Reading a minibinder interface on a bacterial antitoxin

The starting design was an 80-residue minibinder that laid four beta strands against a largely helical surface of its target, an antitoxin from the Bacteroidota/Chlorobiota group. Every structure and every verdict here came from computed predictions of the interface, not from measurements.

The target sequence: MNPDIKTWLYDILQSINEIDSYYVDRPRIFADYQNDIMIKRAIERNIEIIGEAVNRILKEDKDFQINNARQIIGTRNRIIHGYDRVSDDMIWSIVINHLPKLKIEVEQLLGE

The starting binder: RNYPNVSVDAFLDDDEDEGIRYIHVTLKAKAKDIDELRDMAADAIRELEAEGAELVEYSLGPLDVDGALLVIDMLFRLPQ

Backbone model:
């Protein structure tokens, strides 16, 4: 595997693990997410890091198979370039429904 | 065709590297309104495919740990 791609896959995994660390001792409740500006900003930052890492992988290898990432890339682009807030529904759905799938995929790609 | 119990969020996304454009659609409803949620998703698919878009991702999952809220996420690729 290209060493740069391997580095960016570890960046994705690290950011997912950081988001997971926010919920070690608390339940994953949508309303609590909506009402906690510090958590919202922390999650958005980690989604930016994940989306940037995927972008770098795909710029290095257009044909790299990473199947659970397109929604995250689009959401990252909206966070960075949009004046409108990304909806809480979209961000939280990424956390609950998409990041677990991406984590498994990245772990498999890394042989872990 | 009116779905008062479903909220919708959508945005246009450009792929920097290939000029491919995507539409991201997120639908949310309470679990008791799942039939309305799925019907709205089916209408969105029909409408966007009639315009030449292609559904490339579809997921249904909970938005909350107790399953009281459900979300459908869809990704459409637009024609060049």
């Amino acid at each position: 595997m290209n060493p740069d791609i391997k580095t960016w896959l570890y960046d994705i995994l690290q950011s997912i693990n950081e988001i997971d660390s926010y919920y070690v001792d608390r339940p994953r409740i949508f309303a609590d997410y909506q009402n906690d500006i510090m958590i919202k900003r922390a999650i958005e930052r980690n989604i930016e890091i994940i989306g940037e890492a995927v972008n770098r992988i795909l710029k290095e290898d257009k044909d790299f198979q990473i199947n659970n990432a397109r929604q995250i890339i689009g959401t990252r682009n909206r966070i960075i370039h949009g004046y409108d807030r990304v909806s809480d529904d979209m961000i939280w759905s990424i956390v609950i429904n998409h990041l677990p799938k991406l984590k498994i995929e990245v772990e498999q790609l890394l042989g872990e | 065709r009116n779905y008062p119990n479903v909220s919708v969020d959508a945005f246009l996304d450009d792929d920097e590297d290939e000029g491919i454009r995507y539409i991201h659609v997120t639908l949310k409803a309470k679990a008791k309104d799942i039939d309305e949620l799925r019907d709205m998703a089916a209408d969105a698919i029909r409408e966007l495919e009639a315009e030449g878009a292609e559904l490339v991702e579809y997921s249904l999952g909970p938005l909350d740990v107790d399953g009281a809220l459900l979300v459908i996420d869809m990704l459409f690729r637009l024609p060049q």

On the binder's first strand, Phe11 lay against the target's Gly74, Arg78 and Met90, while Asp13 and Asp15 formed salt bridges with target Arg70. On the second, His24 met target Gln71, and Lys28 paired with target Asp89. The loop after the third strand set Leu63 against the target's Phe30, Trp92 and Ser93, and from the fourth strand Asp73 hydrogen-bonded to target Ser93 and His98. Each variant was made from the running best, initially this design, and compared with it.

E57W, on the third strand, lowered predicted affinity. The original glutamate only grazed target Asn67 and Arg70, and with tryptophan the complex could not be modelled reliably. The rigid indole may have been hard to accommodate, but there were no trustworthy new contacts to inspect.

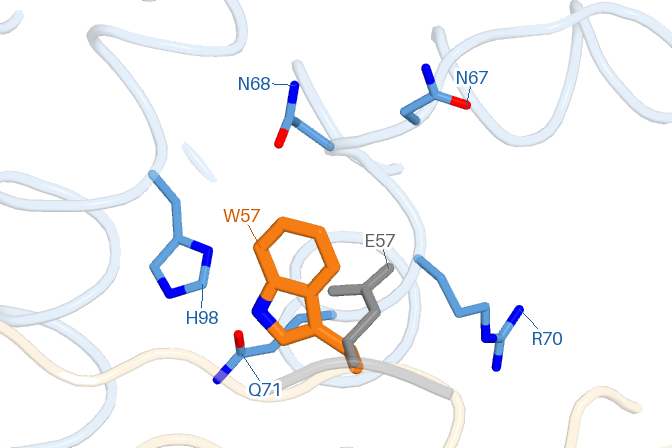
E57W beside target Asn67, Asn68, Arg70, Gln71 and His98, with the old side chain in gray, the new one in orange and target residues in blue. The close-ups each come from a single predicted structure, whose polar contacts are dashed; the text counts only contacts that most of the models share.

E57M produced a large predicted gain and became the running best. Where glutamate had scarcely reached the target, methionine rested against its Gln71 and His98. Binder His24 also picked up target Gly74, although binder Asp64 lost a hydrogen bond to the backbone of target Phe30. A flexible, uncharged chain can settle against polar residues without the cost of stripping water from a charge, which may be why it suited this spot.

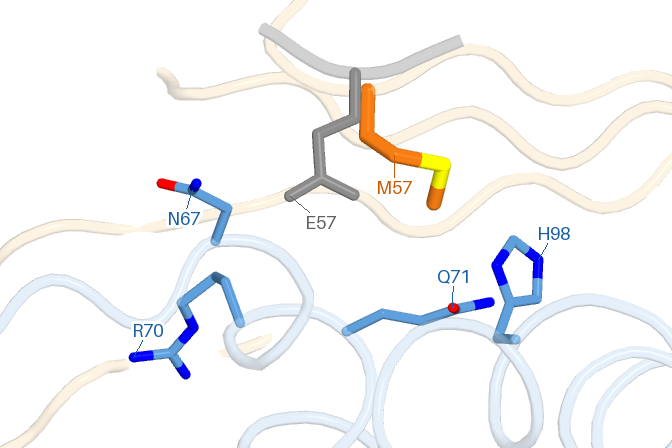
E57M with target Asn67, Arg70, Gln71 and His98.

M74Q, on the fourth strand, was computed to be unfavorable. Neither methionine nor glutamine kept up any contact with the target, so the contacts offered no explanation. Perhaps the polar amide disturbed the binder's own packing.

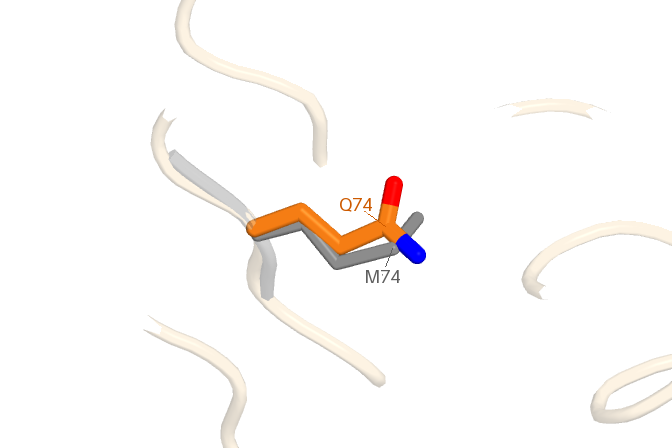
M74Q, with no target residue near enough to draw.

V8I, on the first strand, left predicted affinity about the same. Isoleucine added a carbon to an already branched, hydrophobic side chain, and neither residue consistently touched the target. The running best kept its valine.

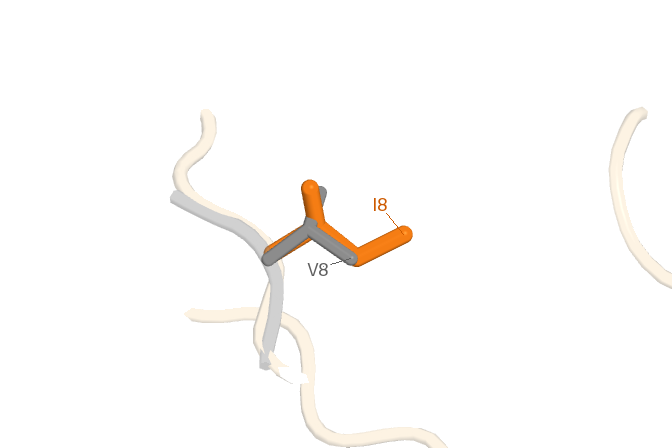
V8I, with no target residue in drawing range.

With R77K, on the fourth strand, the modelled interface was essentially unchanged. The swap preserved a positive charge at a position that had no lasting target contact before or after, and it was not carried forward.

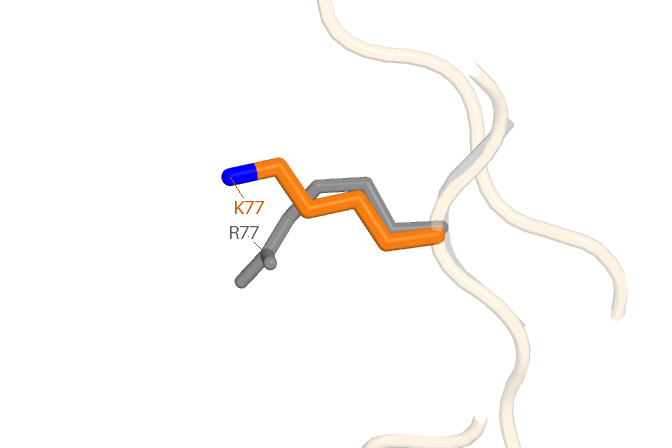
R77K, with no target residue close enough to appear.

M74L made no appreciable difference to predicted affinity, and methionine stayed. Leucine, like its predecessor, did not engage the target. Set beside the glutamine result, this suggested that the position prefers a hydrophobic side chain, possibly for the sake of the binder's fold.

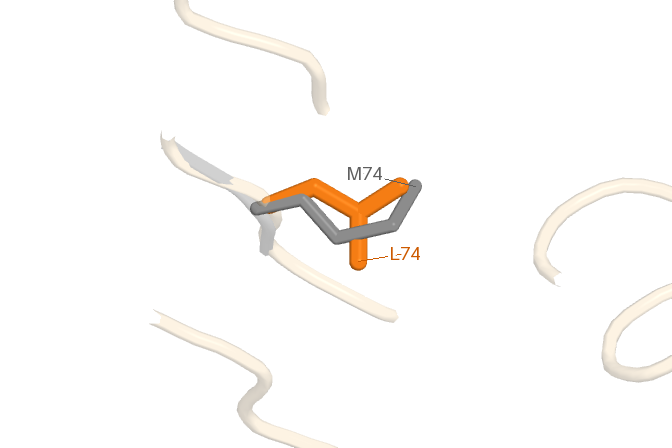
M74L, too far from the target for any of its residues to be drawn.

L75T, also on the fourth strand, was computed to be roughly neutral and was not kept. Leucine had leaned on target Arg70, whereas the smaller threonine only brushed target Gln71. Binder Asp15 and His24 gained packing against that arginine, perhaps making up the difference, while His24 let go of target Gly74.

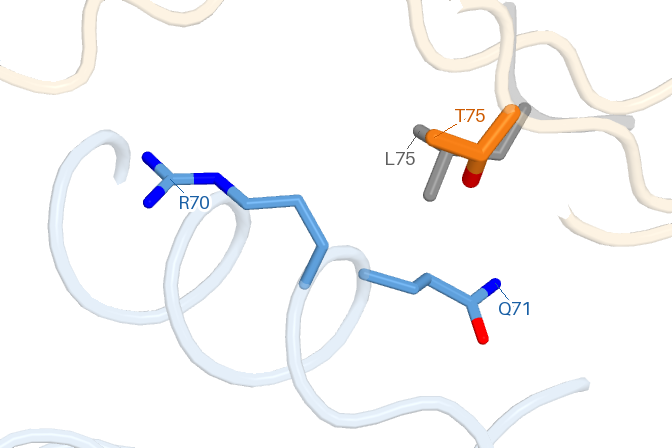
L75T with target Arg70 and Gln71.

V25E, on the second strand, was predicted to bind much more tightly, and it joined E57M in the running best. Yet valine and glutamate alike merely skimmed target Met90. The changes lay elsewhere: binder Asp15 gained packing against target Arg70, and binder Met57 against target Asn68. Meanwhile the binder's Met57 and Asp73 lost packing against target His98, as did its Asp13 against target Gly74. Trading a small hydrophobic residue for an acid may have shifted how the sheet sat, but the contacts did not explain the size of the gain.

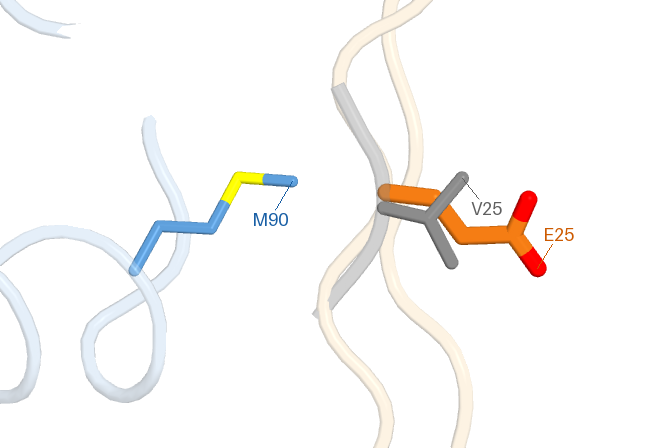
V25E with target Met90.

With M57D, the modelled interface deteriorated sharply. Methionine had lain against target Asn68 and Gln71, while aspartate hardly reached target Gln71 and His98. Binder Asp13 gained a hydrogen bond to target Asn77, but the binder's Asp15 and Thr26 lost packing against target Arg70 and Asp89, respectively. A short, charged side chain apparently could not cover the surface that methionine had.

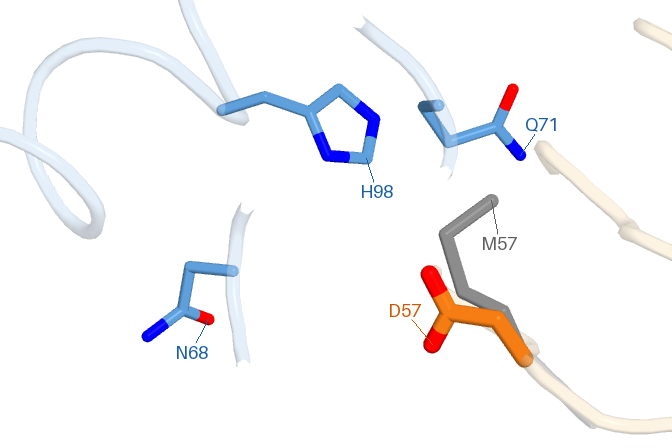
M57D with target Asn68, Gln71 and His98.

H24T, on the second strand, brought a large predicted loss. The histidine had covered target Gln71 and Gly74, and threonine met target Met90 instead. Binder Met57 also lost target Asn68, and new contacts from the binder's Asp13 and Asp64 did not compensate. A glycine leaves a shallow hollow on a helix, and a flat ring probably filled this one better than a short, branched side chain.

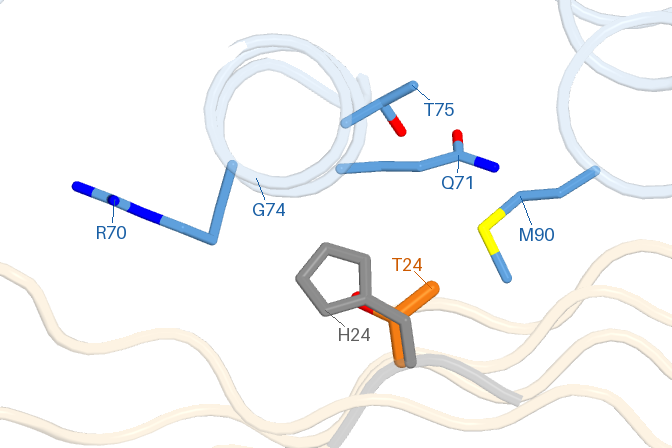
H24T with target Arg70, Gln71, Gly74, Thr75 and Met90.

M57E, a return to the starting residue, was predicted to bind far more weakly. Packing against target Asn68 and Gln71 dwindled to a glancing touch on Gln71, and binder Asp15 lost its salt bridge to target Arg70, despite some new packing elsewhere. Glutamate is nearly as long as methionine, so reach alone seemed insufficient. Taken together, the residues tried here pointed to a preference for a chain both nonpolar and flexible.

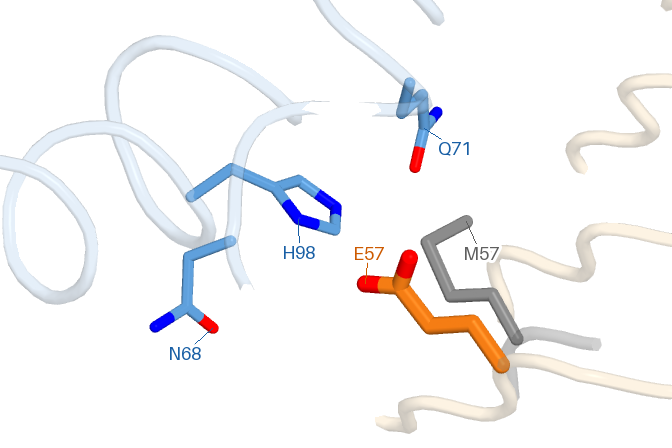
M57E with target Asn68, Gln71 and His98.

D9Y, on the first strand, gave neither a predicted gain nor a loss to speak of. Aspartate had hydrogen-bonded to target Ser87 while sitting near the like charge of target Asp89. Tyrosine removed that charge, bonded to target Arg78 instead, and kept the packing against target Ser87 and Met90. Binder Val71 gained target Ser93 as binder Met57 lost target Asn68. The exchanges seemed to cancel, and aspartate stayed.

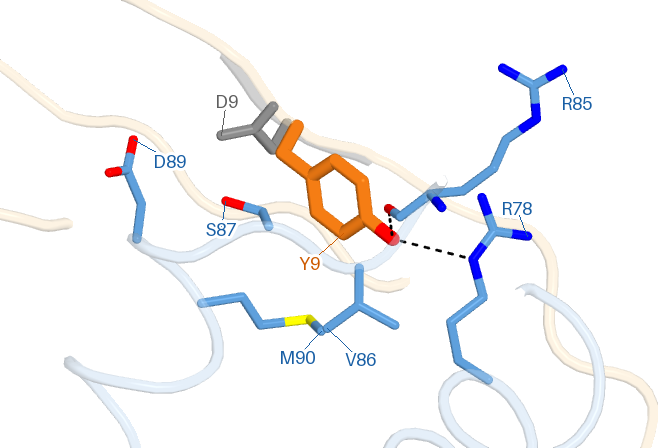
D9Y with target residues including Arg78, Ser87, Asp89 and Met90.

D73S, on the fourth strand, was computed to be strongly unfavorable. Aspartate had made hydrogen bonds to target Ser93 and His98, whereas serine made only marginal contact with them and with target Gln71. Added packing from the binder's Asp64 and Val71 did not rescue it. A short hydroxyl probably could not span partners that a forked carboxylate held together.

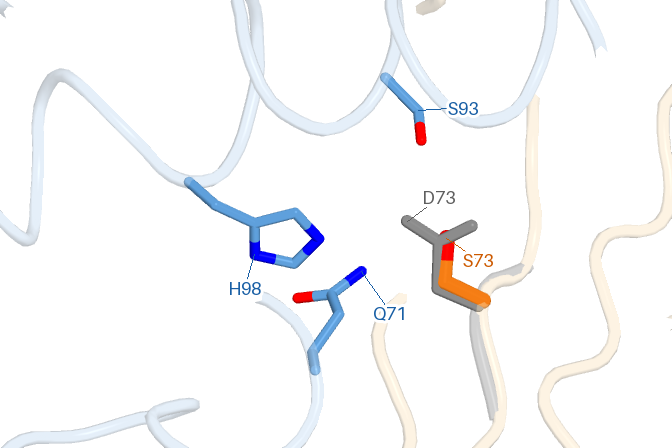
D73S with target Gln71, Ser93 and His98.

For L75Y, predicted affinity was much lower. Leucine had rested on target Arg70, but with tyrosine no dependable arrangement of the complex emerged. Since threonine had been tolerated in an earlier running best, the bulk of the ring was a likelier culprit than the loss of leucine.

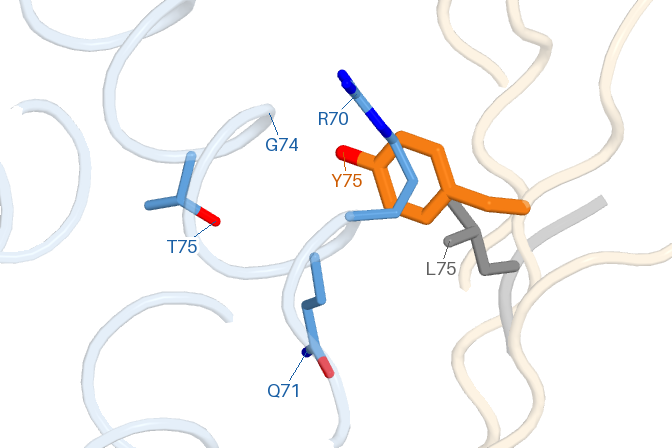
L75Y with target Arg70, Gln71, Gly74 and Thr75.

D13Y, on the first strand, caused a steep predicted loss. Aspartate's salt bridge with target Arg70 gave way to a hydrogen bond to that residue's backbone and packing against target Gly74. Among other shifts, binder Tyr22 gained a hydrogen bond to the arginine, while binder Asp15 stopped packing against it. The new contacts apparently could not replace a well-placed negative charge.

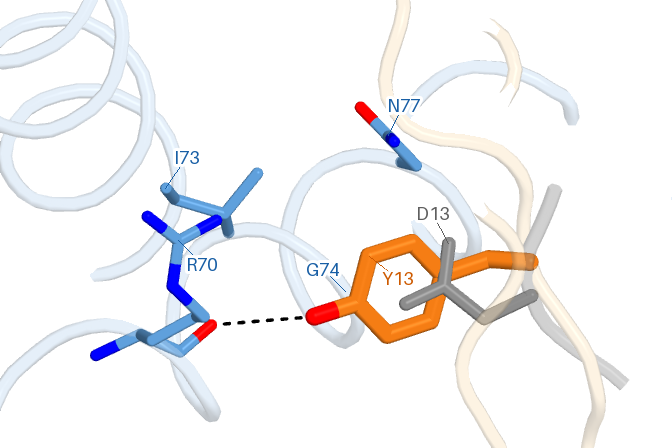
D13Y with target Arg70, Ile73, Gly74 and Asn77.

G61S, on the third strand, was predicted to bind more weakly. Glycine had hardly touched target Asn97, and serine pressed against it, so added contact was no guarantee of improvement. The spot may have been too tight for a side chain, or may have needed glycine's backbone freedom.

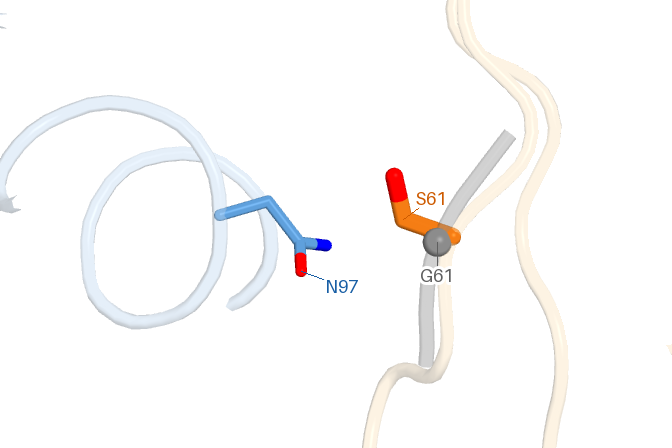
G61S with target Asn97.

P62I, next door, held predicted affinity about level and was not adopted. Both residues hydrogen-bonded to target Asn97 through the binder's backbone, which plausibly made the side chain less important. The binder's Leu69 and Val71 gained packing against target Phe30 and Ser93, respectively, without evident benefit.

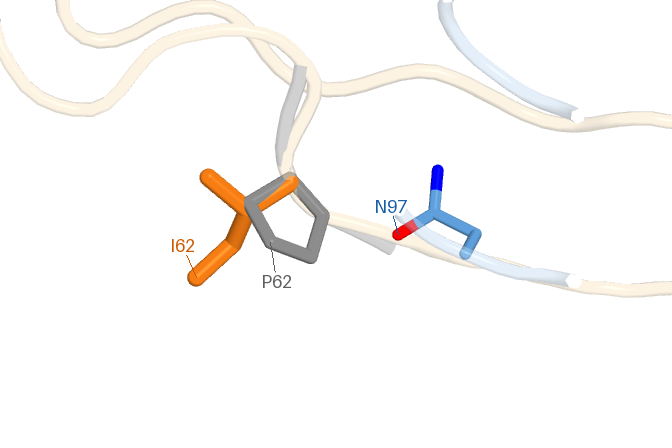
P62I with target Asn97.

With A31E, in a binder loop, the modelled interface deteriorated. Neither residue had a persistent target contact, but the binder's Asp13 and Asp15 both lost their salt bridges to target Arg70 and picked up target Asn77. Losing those charge pairs could account for the result, though how the loop mutation brought it about was unclear.

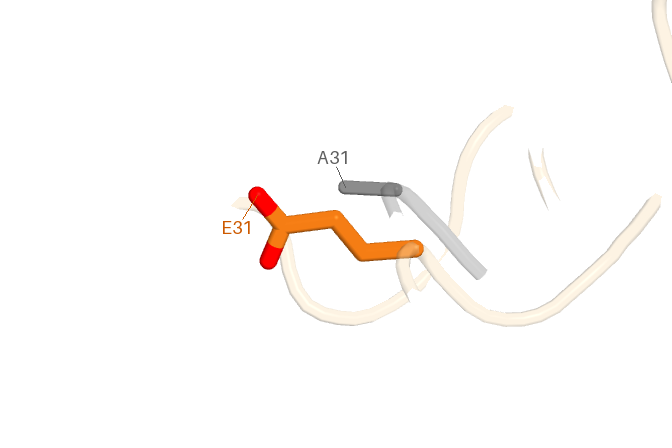
A31E, with no target residue near enough to show.

K28R, on the second strand, led to lower predicted affinity. Arginine kept both the packing and the salt bridge that lysine had made with target Asp89. Elsewhere, binder Met57 lost target Asn68 and binder Asp13 gained target Gly74. These shifts gave no clear explanation, but conserving the charge was evidently not enough.

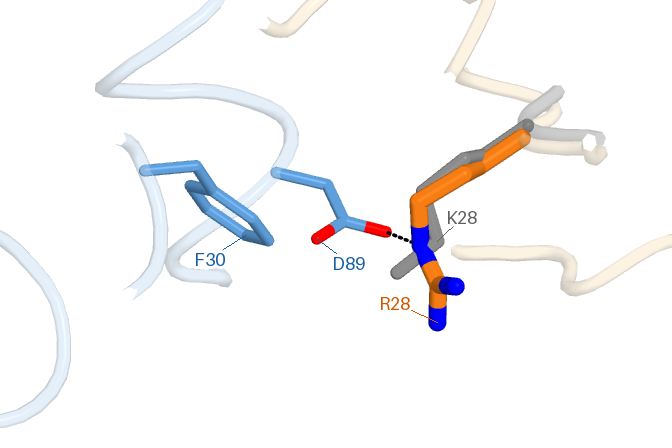
K28R with target Phe30 and Asp89.

The overall best was therefore E57M+V25E, which had a confidently modelled interface and was predicted to bind far more tightly than the starting design.

Its sequence: RNYPNVSVDAFLDDDEDEGIRYIHETLKAKAKDIDELRDMAADAIRELEAEGAELVMYSLGPLDVDGALLVIDMLFRLPQ

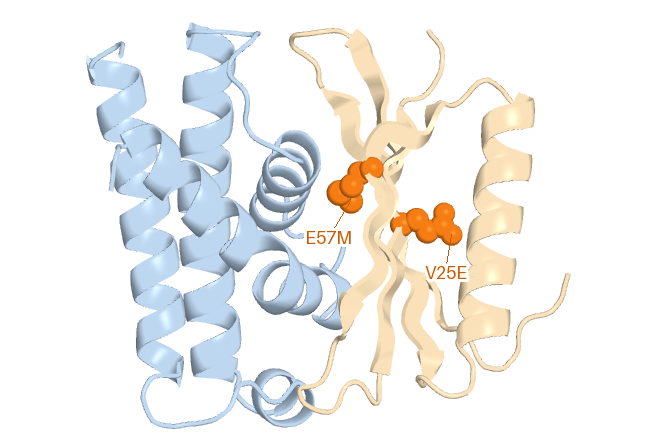
The whole final complex, with the target in pale blue, the binder in pale orange and the side chains of E57M+V25E as orange spheres.

So what does this target want from a binder? Around its Asn68, Gln71 and Gly74, the predictions favored a flexible, nonpolar methionine at binder position 57 and a histidine ring at 24. They favored aspartates at binder positions 13 and 15 facing target Arg70, an aspartate at 73 bridging target Ser93 and His98, and lysine over arginine at 28 opposite target Asp89. Glutamate at binder position 25 helped greatly, for reasons the contacts left open. The binder's Phe11 and Leu63 supplied hydrophobic packing, and its Asp17 paired with target Lys59, though none of these was tested by mutation.

On the binder, the predictions argued against acids or tryptophan at 57, tyrosine at 13 or 75, and small hydroxyl side chains at 24 or 73. They also favored leaving glycine at 61, alanine at 31 and a hydrophobic residue at 74, while positions 8, 9, 62 and 77 each tolerated the substitution tried.